# Reshaping a minibinder against a nucleotidyltransferase domain

A phenylalanine, set between an arginine and a lysine on a helix, stands out in this site on a nucleotidyltransferase domain-containing protein from a Bacteroidota bacterium. The binder was a 93-residue miniprotein. Every structure here, and every gain, loss or lack of change in binding, was computed rather than measured.

Target: MVQQSQIDEIVRILAAECRPEKIILFGSHASGHANEDSDLDLAIVKQTDLPRFKRGREIRRALRSGGRRWAFPMDILVFTPDEMADLSGDPYSLVHEILATGKILYESEQPVRLAAQS

Starting binder: NKLKKKLYRLFYRMLRRFLYRLFGKGKPFTPKTRKLIDKQADELVEEFKETDDEDFEDDDDDDEDDEDNPLYDAVKNLGQFYLDPTFRAIKQQ

Predicted complex (target, then binder):
């Protein structure tokens, strides 16, 4: 069973090393129905130029830094802020469902780009 | 080829997992929904073909249920953007 202290540690690692805009817990752990075999499901909102199929690798690398190993499987999905915004308006999108049922574990207070001073 | 067949299998596995999370136990797909899923899988495969990425040259490391499998992780992060038409179709059936 995944412990809250382990979730808190994951959030601290990702906030420090990946600097995401938002981390959202979804799935069975967010709904409170997780069991011993449940994946930890995380949606990461992060500005990135990486192709979609490569985005998870950066996140997993951060979580394994320092020789860390996690005793539970993790399902990691990554969206840019623009993708999150675009998809959140569609009631049939996975993003909309994640936002409607998930729990925000972390949210950056700073916009990723301050250059838009407009 | 073997890569296309594997990508199809992984896409369907990912889809079924997400459907279980959203709708509980899945209902059988109607023929119309299955055609849509196959079309989405074809699009995912085409996008992979356009990628000449050395990270996937280790595709013989295919313990298909391995959560850390780079290919399955890539399928999840690309394929999530192909799920919305399927979710729409399922909610309407």

Each round made several substitutions together in the baseline, the best design up to then, so explanations of outcomes are inferences.

## Around the binder's three helices

In round 1, T51S/Q80S/Q92K weakened predicted binding. Thr51, in helix 2, had rested on the target's Phe53. In helix 3, Gln80 had covered the target's Leu77 and Phe79 and hydrogen-bonded to its Val78 backbone, while Gln92 grazed its Tyr92. Serine offers less reach, but the variant could not be placed reliably, leaving the cause uncertain.

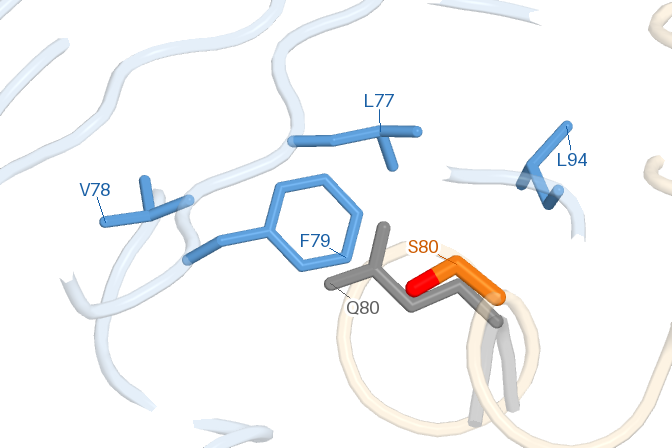
Q80S beside target Leu77, Val78 and Phe79, with the old side chain gray, the new one orange and target residues blue. These views use one predicted model apiece and draw its polar contacts as dashes; the discussion ignores those that don't recur across predictions.

L22F/A74I/F87M, in round 2, gave a poorer predicted binder. Leu22, in helix 1, had touched the target's Glu97; in helix 3, Ala74 had met its Phe53 and Phe87 had brushed its Tyr92 and Ser93. No dependable complex emerged to explain the decline.

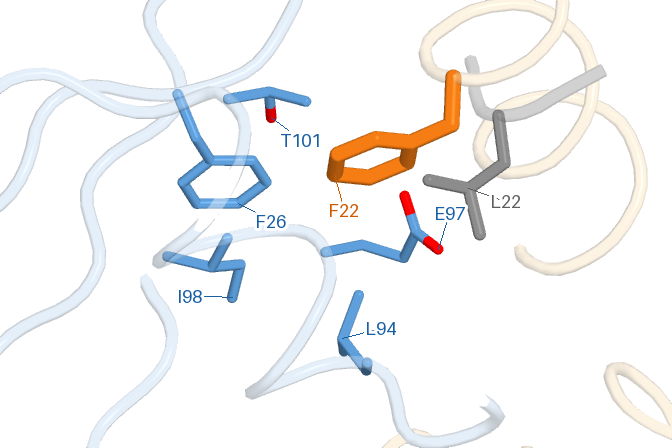
L22F near target Phe26, Leu94, Glu97 and Ile98.

With R21K/L22F/E67T in round 3, predicted binding was much stronger. Lys21 kept only the Asp41 salt bridge of arginine's three to the target, but added packing on its Phe26 and Gly27. Phe22 extended beyond the target's Glu97 to its hydrophobic Phe26, Leu94 and Ile98, a good setting for a ring. In the binder's loop, Thr67 removed a negative charge near the target's Asp39 and hydrogen-bonded to its Asp75 and, through backbone, Arg60. Better burial and less repulsion probably combined, and this became the baseline.

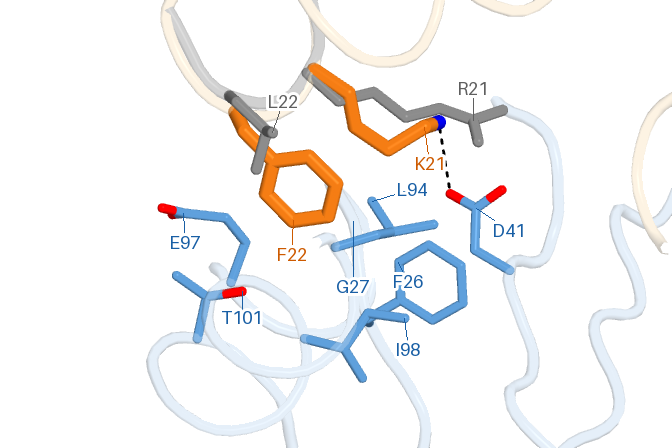
R21K and L22F among target Phe26, Gly27, Asp41, Leu94 and Ile98.

Round 4's K21F/F22W/D68E was expected to be a far weaker binder. Phe21 could not form the salt bridge to the target's Asp41, and Trp22, though larger, lost its Phe26 and Ile98. Glu68 gave up the loop aspartate's bonds to the target's Arg60 and Met74 backbone.

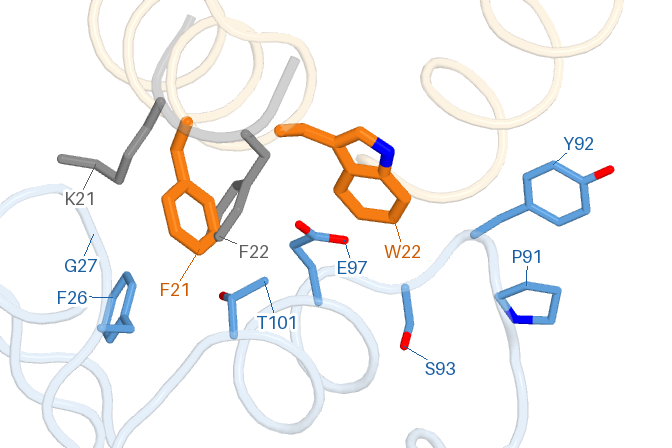
F22W and K21F near target Phe26, Gly27 and Glu97.

## The target's central strand and its flanks

F18L/D68E/F81L made round 5's design a much poorer predicted binder. Leu18, in helix 1, no longer reached the target's Leu77 and Leu94. In helix 3, Phe81 had spanned the target's Arg52, Phe79, Glu83 and Leu87; leucine retained only Arg52. Glu68 kept its predecessor's contacts this time, pointing toward the lost rings.

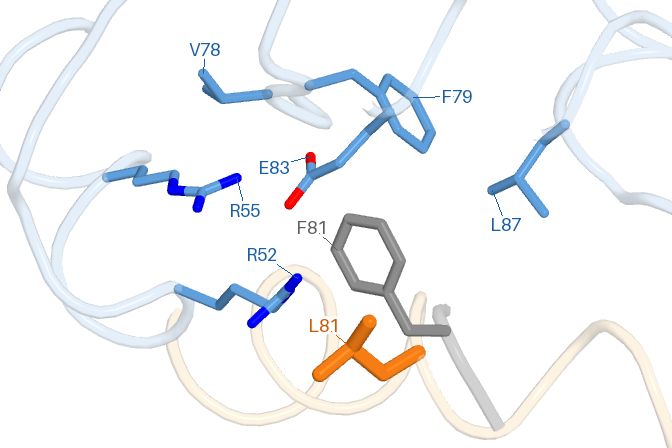
F81L beside target Arg52, Phe79, Glu83 and Leu87.

Predicted binding was also far weaker after F48V/D68Q/N77M in round 6. Phe48, in helix 2, had only skimmed the target's Phe53. Neutral Gln68 could not salt-bridge to its Arg60, and methionine lacks the amide with which Asn77 could bond to its Ile76 and Val78 backbone. The variant's placement was too uncertain to check these explanations.

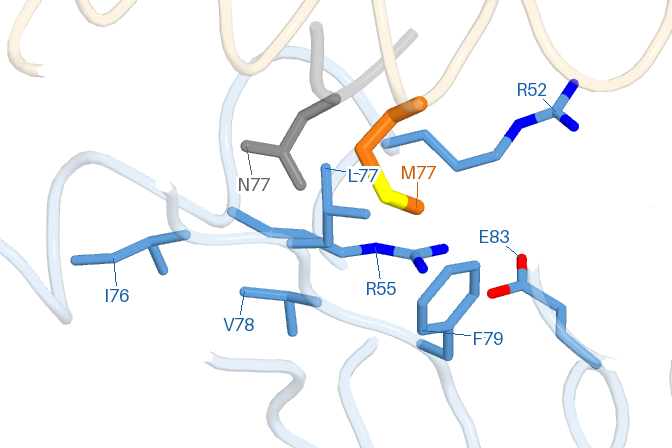
N77M near target Ile76, Leu77 and Val78.

Round 7 tried D73S/F81M/D84R, a much poorer predicted binder. These helix 3 changes removed Asp73's charge, which had paired with the target's Arg60, and the Phe81 ring. Arg84 might have complemented the target's Asp90, but no trustworthy arrangement was obtained to show it.

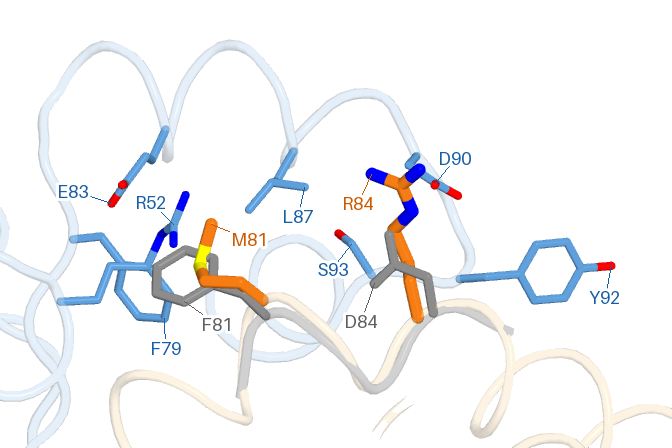
F81M and D84R near target Arg52, Phe79, Leu87 and Asp90.

## The target's acidic patch and neighboring helix

In round 8, F22L/T67E/Q80S was expected to be a weaker binder. Leu22 held only the target's Leu94, Glu67 exchanged threonine's hydrogen bonds for a like charge near its Asp39, and Ser80 fell short of its Phe79. Two of these substitutions reversed round 3, consistent with their positions having mattered there.

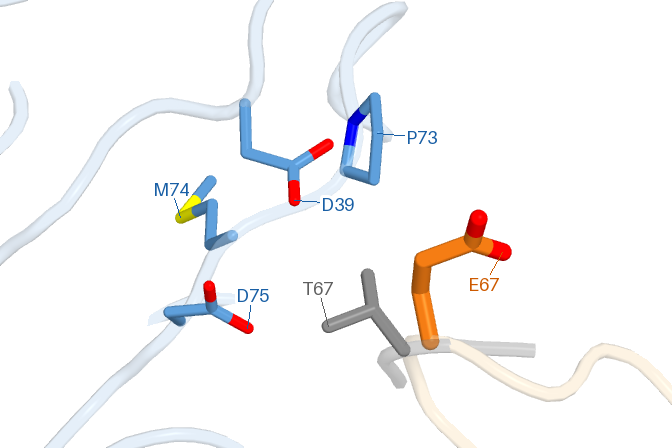
T67E beside target Asp39, Pro73 and Asp75.

R17Y/F22I/R88Y weakened predicted binding in round 9. In helix 1, Tyr17 traded a salt bridge with the target's Asp39 for hydrogen bonds to its Asp39 and Asp41, perhaps a poor exchange on an acidic surface. Ile22 missed the target's Phe26 and Ile98, while Tyr88 lay on its Tyr92 as arginine had.

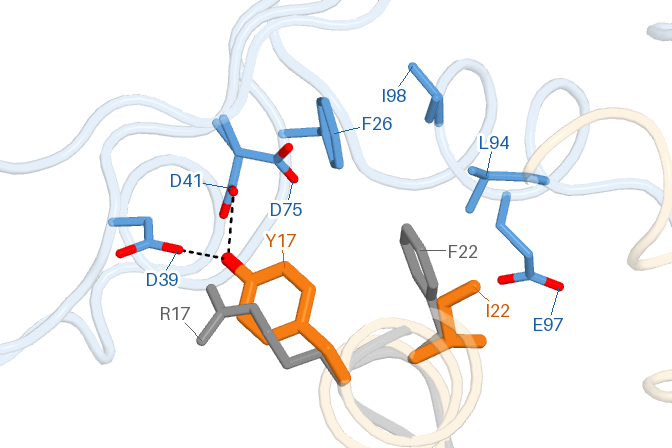
F22I and R17Y near target Phe26, Asp39, Asp41 and Ile98.

Round 10's R17Y/K21D/N77Q was a far poorer predicted binder. Tyr17 again hydrogen-bonded to target aspartates, and Gln77 preserved asparagine's backbone bonds while reaching the target's Phe53. Asp21, however, put a negative charge beside the target's Asp41, making lost attraction and new repulsion the likeliest explanation.

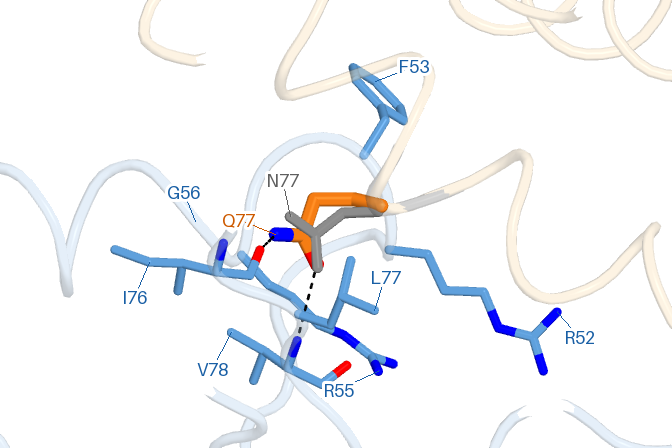
N77Q beside target Phe53, Ile76 and Val78.

After F48Y/F87W/Q92A in round 11, predicted binding was weaker. Tyr48 and Ala92 dropped marginal contacts. Trp87 kept the target's Ser93, Leu94 and Glu97 but lost its Tyr92. The binder shifted, possibly to accommodate the larger ring, and Phe22 left the target's Ile98.

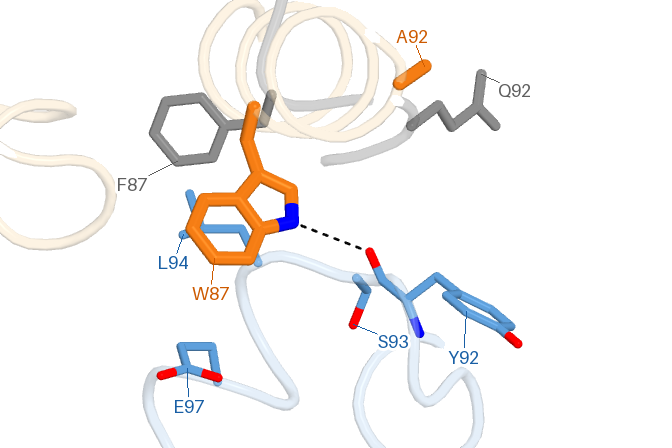
F87W and Q92A near target Tyr92, Ser93, Leu94 and Glu97, with the old binder overlaid on the new pose.

K21L/F23S/K76A, in round 12, was expected to be a much weaker binder. Leu21 still touched the target's Phe26 but could not pair with its Asp41. Ser23 lost contact with the target's Glu97, and Ala76 surrendered a salt bridge to its Asp75. Removing two positive charges probably outweighed relieving Lys76's repulsion with the target's Arg60.

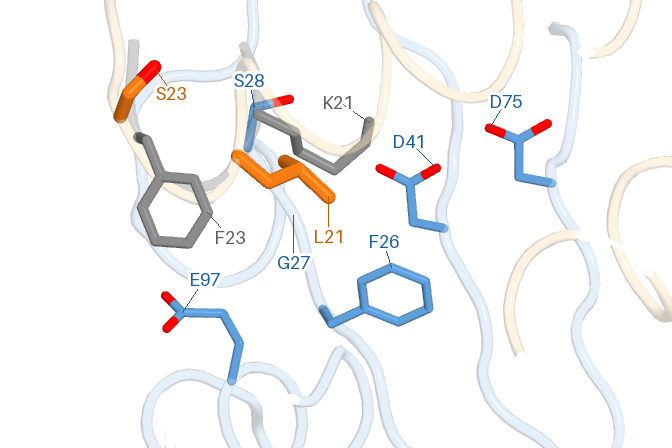
K21L and F23S near target Phe26, Asp41 and Glu97.

## The binder's loop and the helices on either side

Round 13 introduced F18M/D68W/A74R, and predicted binding was stronger. Trp68 gave up the salt bridge to the target's Arg60 but packed against its Arg60, Leu63, Arg64, Trp70 and Met74. An indole suits both hydrophobic residues and the flat faces of arginines, so this plausibly contributed most. Flexible Met18 kept the target's Leu77 and exchanged its Leu94 for Phe26 and Asp75, while Arg74 merely grazed its Phe53. Lys21 gained salt bridges to the target's Asp39 and Asp75, though Asn77 lost its backbone bonds. All three substitutions entered the baseline.

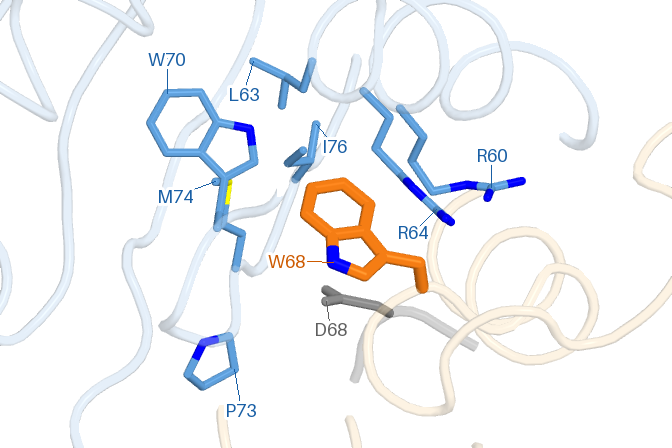
D68W among target Arg60, Leu63, Arg64, Trp70 and Met74.

W68E/Q80A/F81K gave a poorer predicted binder in round 14. Glu68 scarcely reached the target's Arg60 and Arg64, and Ala80 kept only its Phe79. Lys81 abandoned most of the ring's packing and brought a positive charge beside the target's Arg52.

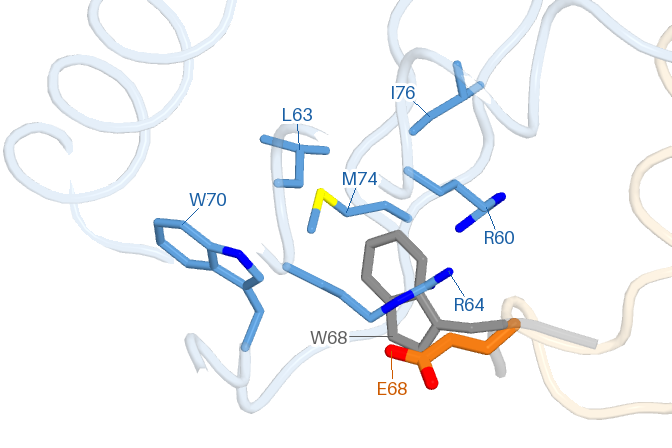
W68E beside target Arg60, Leu63, Arg64 and Trp70.

In round 15, M18L/D58F/D59N weakened predicted binding. Loop positions 58 and 59 made no lasting contact before or after. Leu18 only brushed the target's Phe26 and Leu94, losing methionine's hold on its Asp75 and Leu77. As in round 5, leucine seemed to fit poorly, although indirect loop effects remained possible.

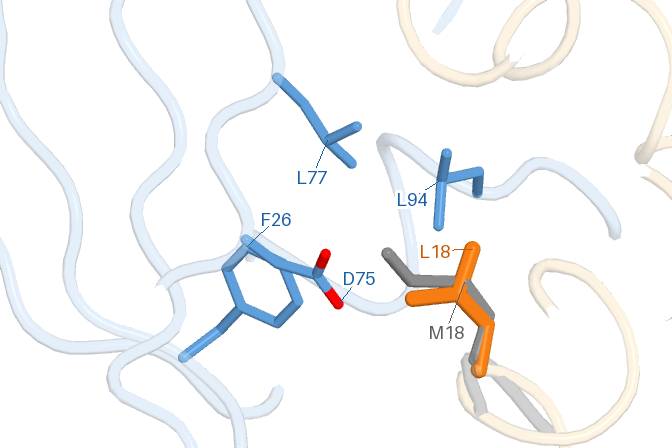
M18L near target Phe26, Asp75, Leu77 and Leu94.

Round 16's F23N/D59Y/F81Q was expected to be a far weaker binder. Asn23 left the target's Glu97, and Tyr59 found no partner. Polar Gln81 retained only the target's Arg52, again suggesting that its Phe79 and Leu87 called for a broad nonpolar face.

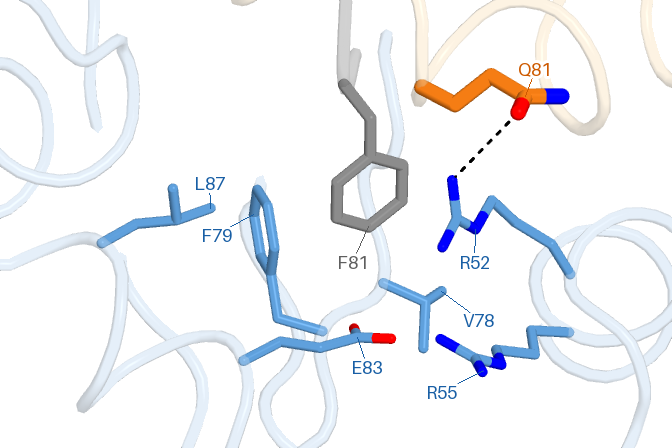
F81Q beside target Arg52, Phe79, Glu83 and Leu87.

With T51S/W68Y/Q80R in round 17, predicted binding was much weaker. Ser51 still met the target's Phe53, but the smaller ring of Tyr68 covered only its Arg60. Arg80 kept the bond to the target's Val78 backbone yet approached its positive Arg55, and neighboring Phe81 lost part of its packing.

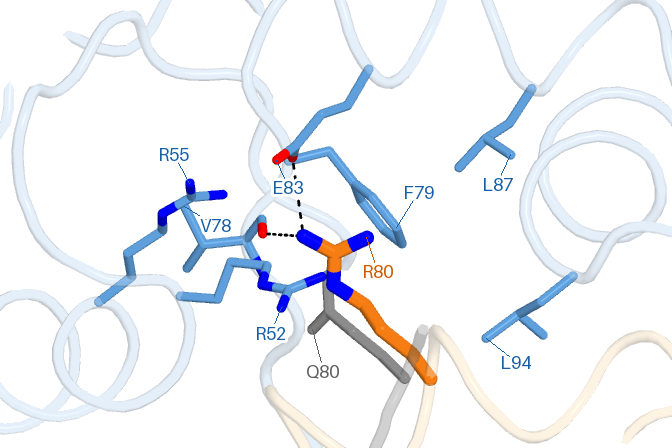
Q80R near target Arg55, Val78 and Phe79.

R17S/L83Q/K91R, in round 18, was a far poorer predicted binder. Serine could not replace Arg17's salt bridges to the target's Asp39 and Asp75. In helix 3, Leu83 had grazed the target's Leu94, while Lys91 had engaged its Pro91, Tyr92 and Glu97. With no credible model of the complex, the responsible change remained unclear.

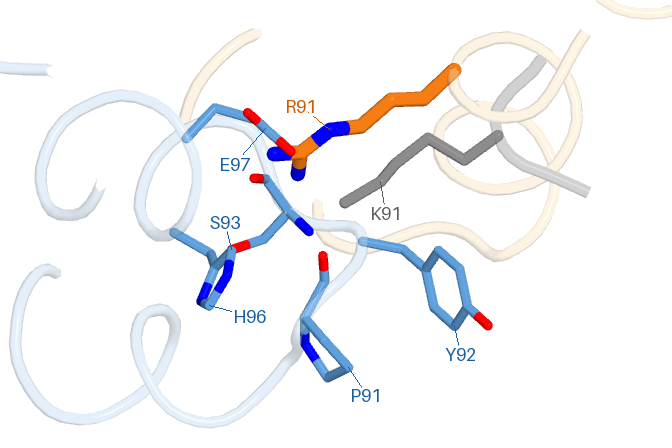
K91R near target Pro91, Tyr92 and Glu97, with the variant overlaid on the earlier design's pose.

## The whole interface

The best design came from round 13 and carried F18M/R21K/L22F/E67T/D68W/A74R. Its interface was modelled with confidence, and it was expected to be a much stronger binder than the start.

Final binder: NKLKKKLYRLFYRMLRRMLYKFFGKGKPFTPKTRKLIDKQADELVEEFKETDDEDFEDDDDDDEDDTWNPLYDRVKNLGQFYLDPTFRAIKQQ

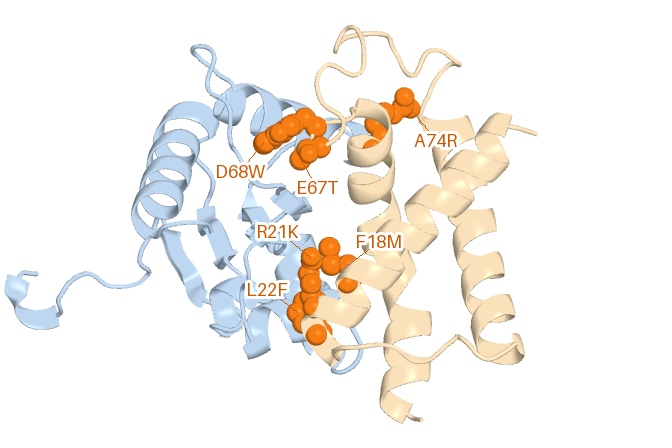
The final complex, with the target pale blue, the binder pale orange and the changed side chains as orange spheres.

Although no substitution was tested alone, the predictions favored matched charges alongside well-fitted rings. Binder positions 17, 21 and 76 suited positive side chains facing the target's Asp39, Asp41 and Asp75. Position 67 suited neutral threonine, and Asp73 complemented the target's Arg60.

For packing, they favored Phe22 on the target's Phe26, Leu94 and Ile98, Trp68 between its Arg60 and Trp70, and Phe81 across its Arg52, Phe79 and Leu87. Met18, Phe23 and Gln80 supplied supporting contacts.

They disfavored acids at binder positions 21 and 67, positive charges at 80 and 81, leucine at 18, and replacing those three main rings, even with a larger one at position 22.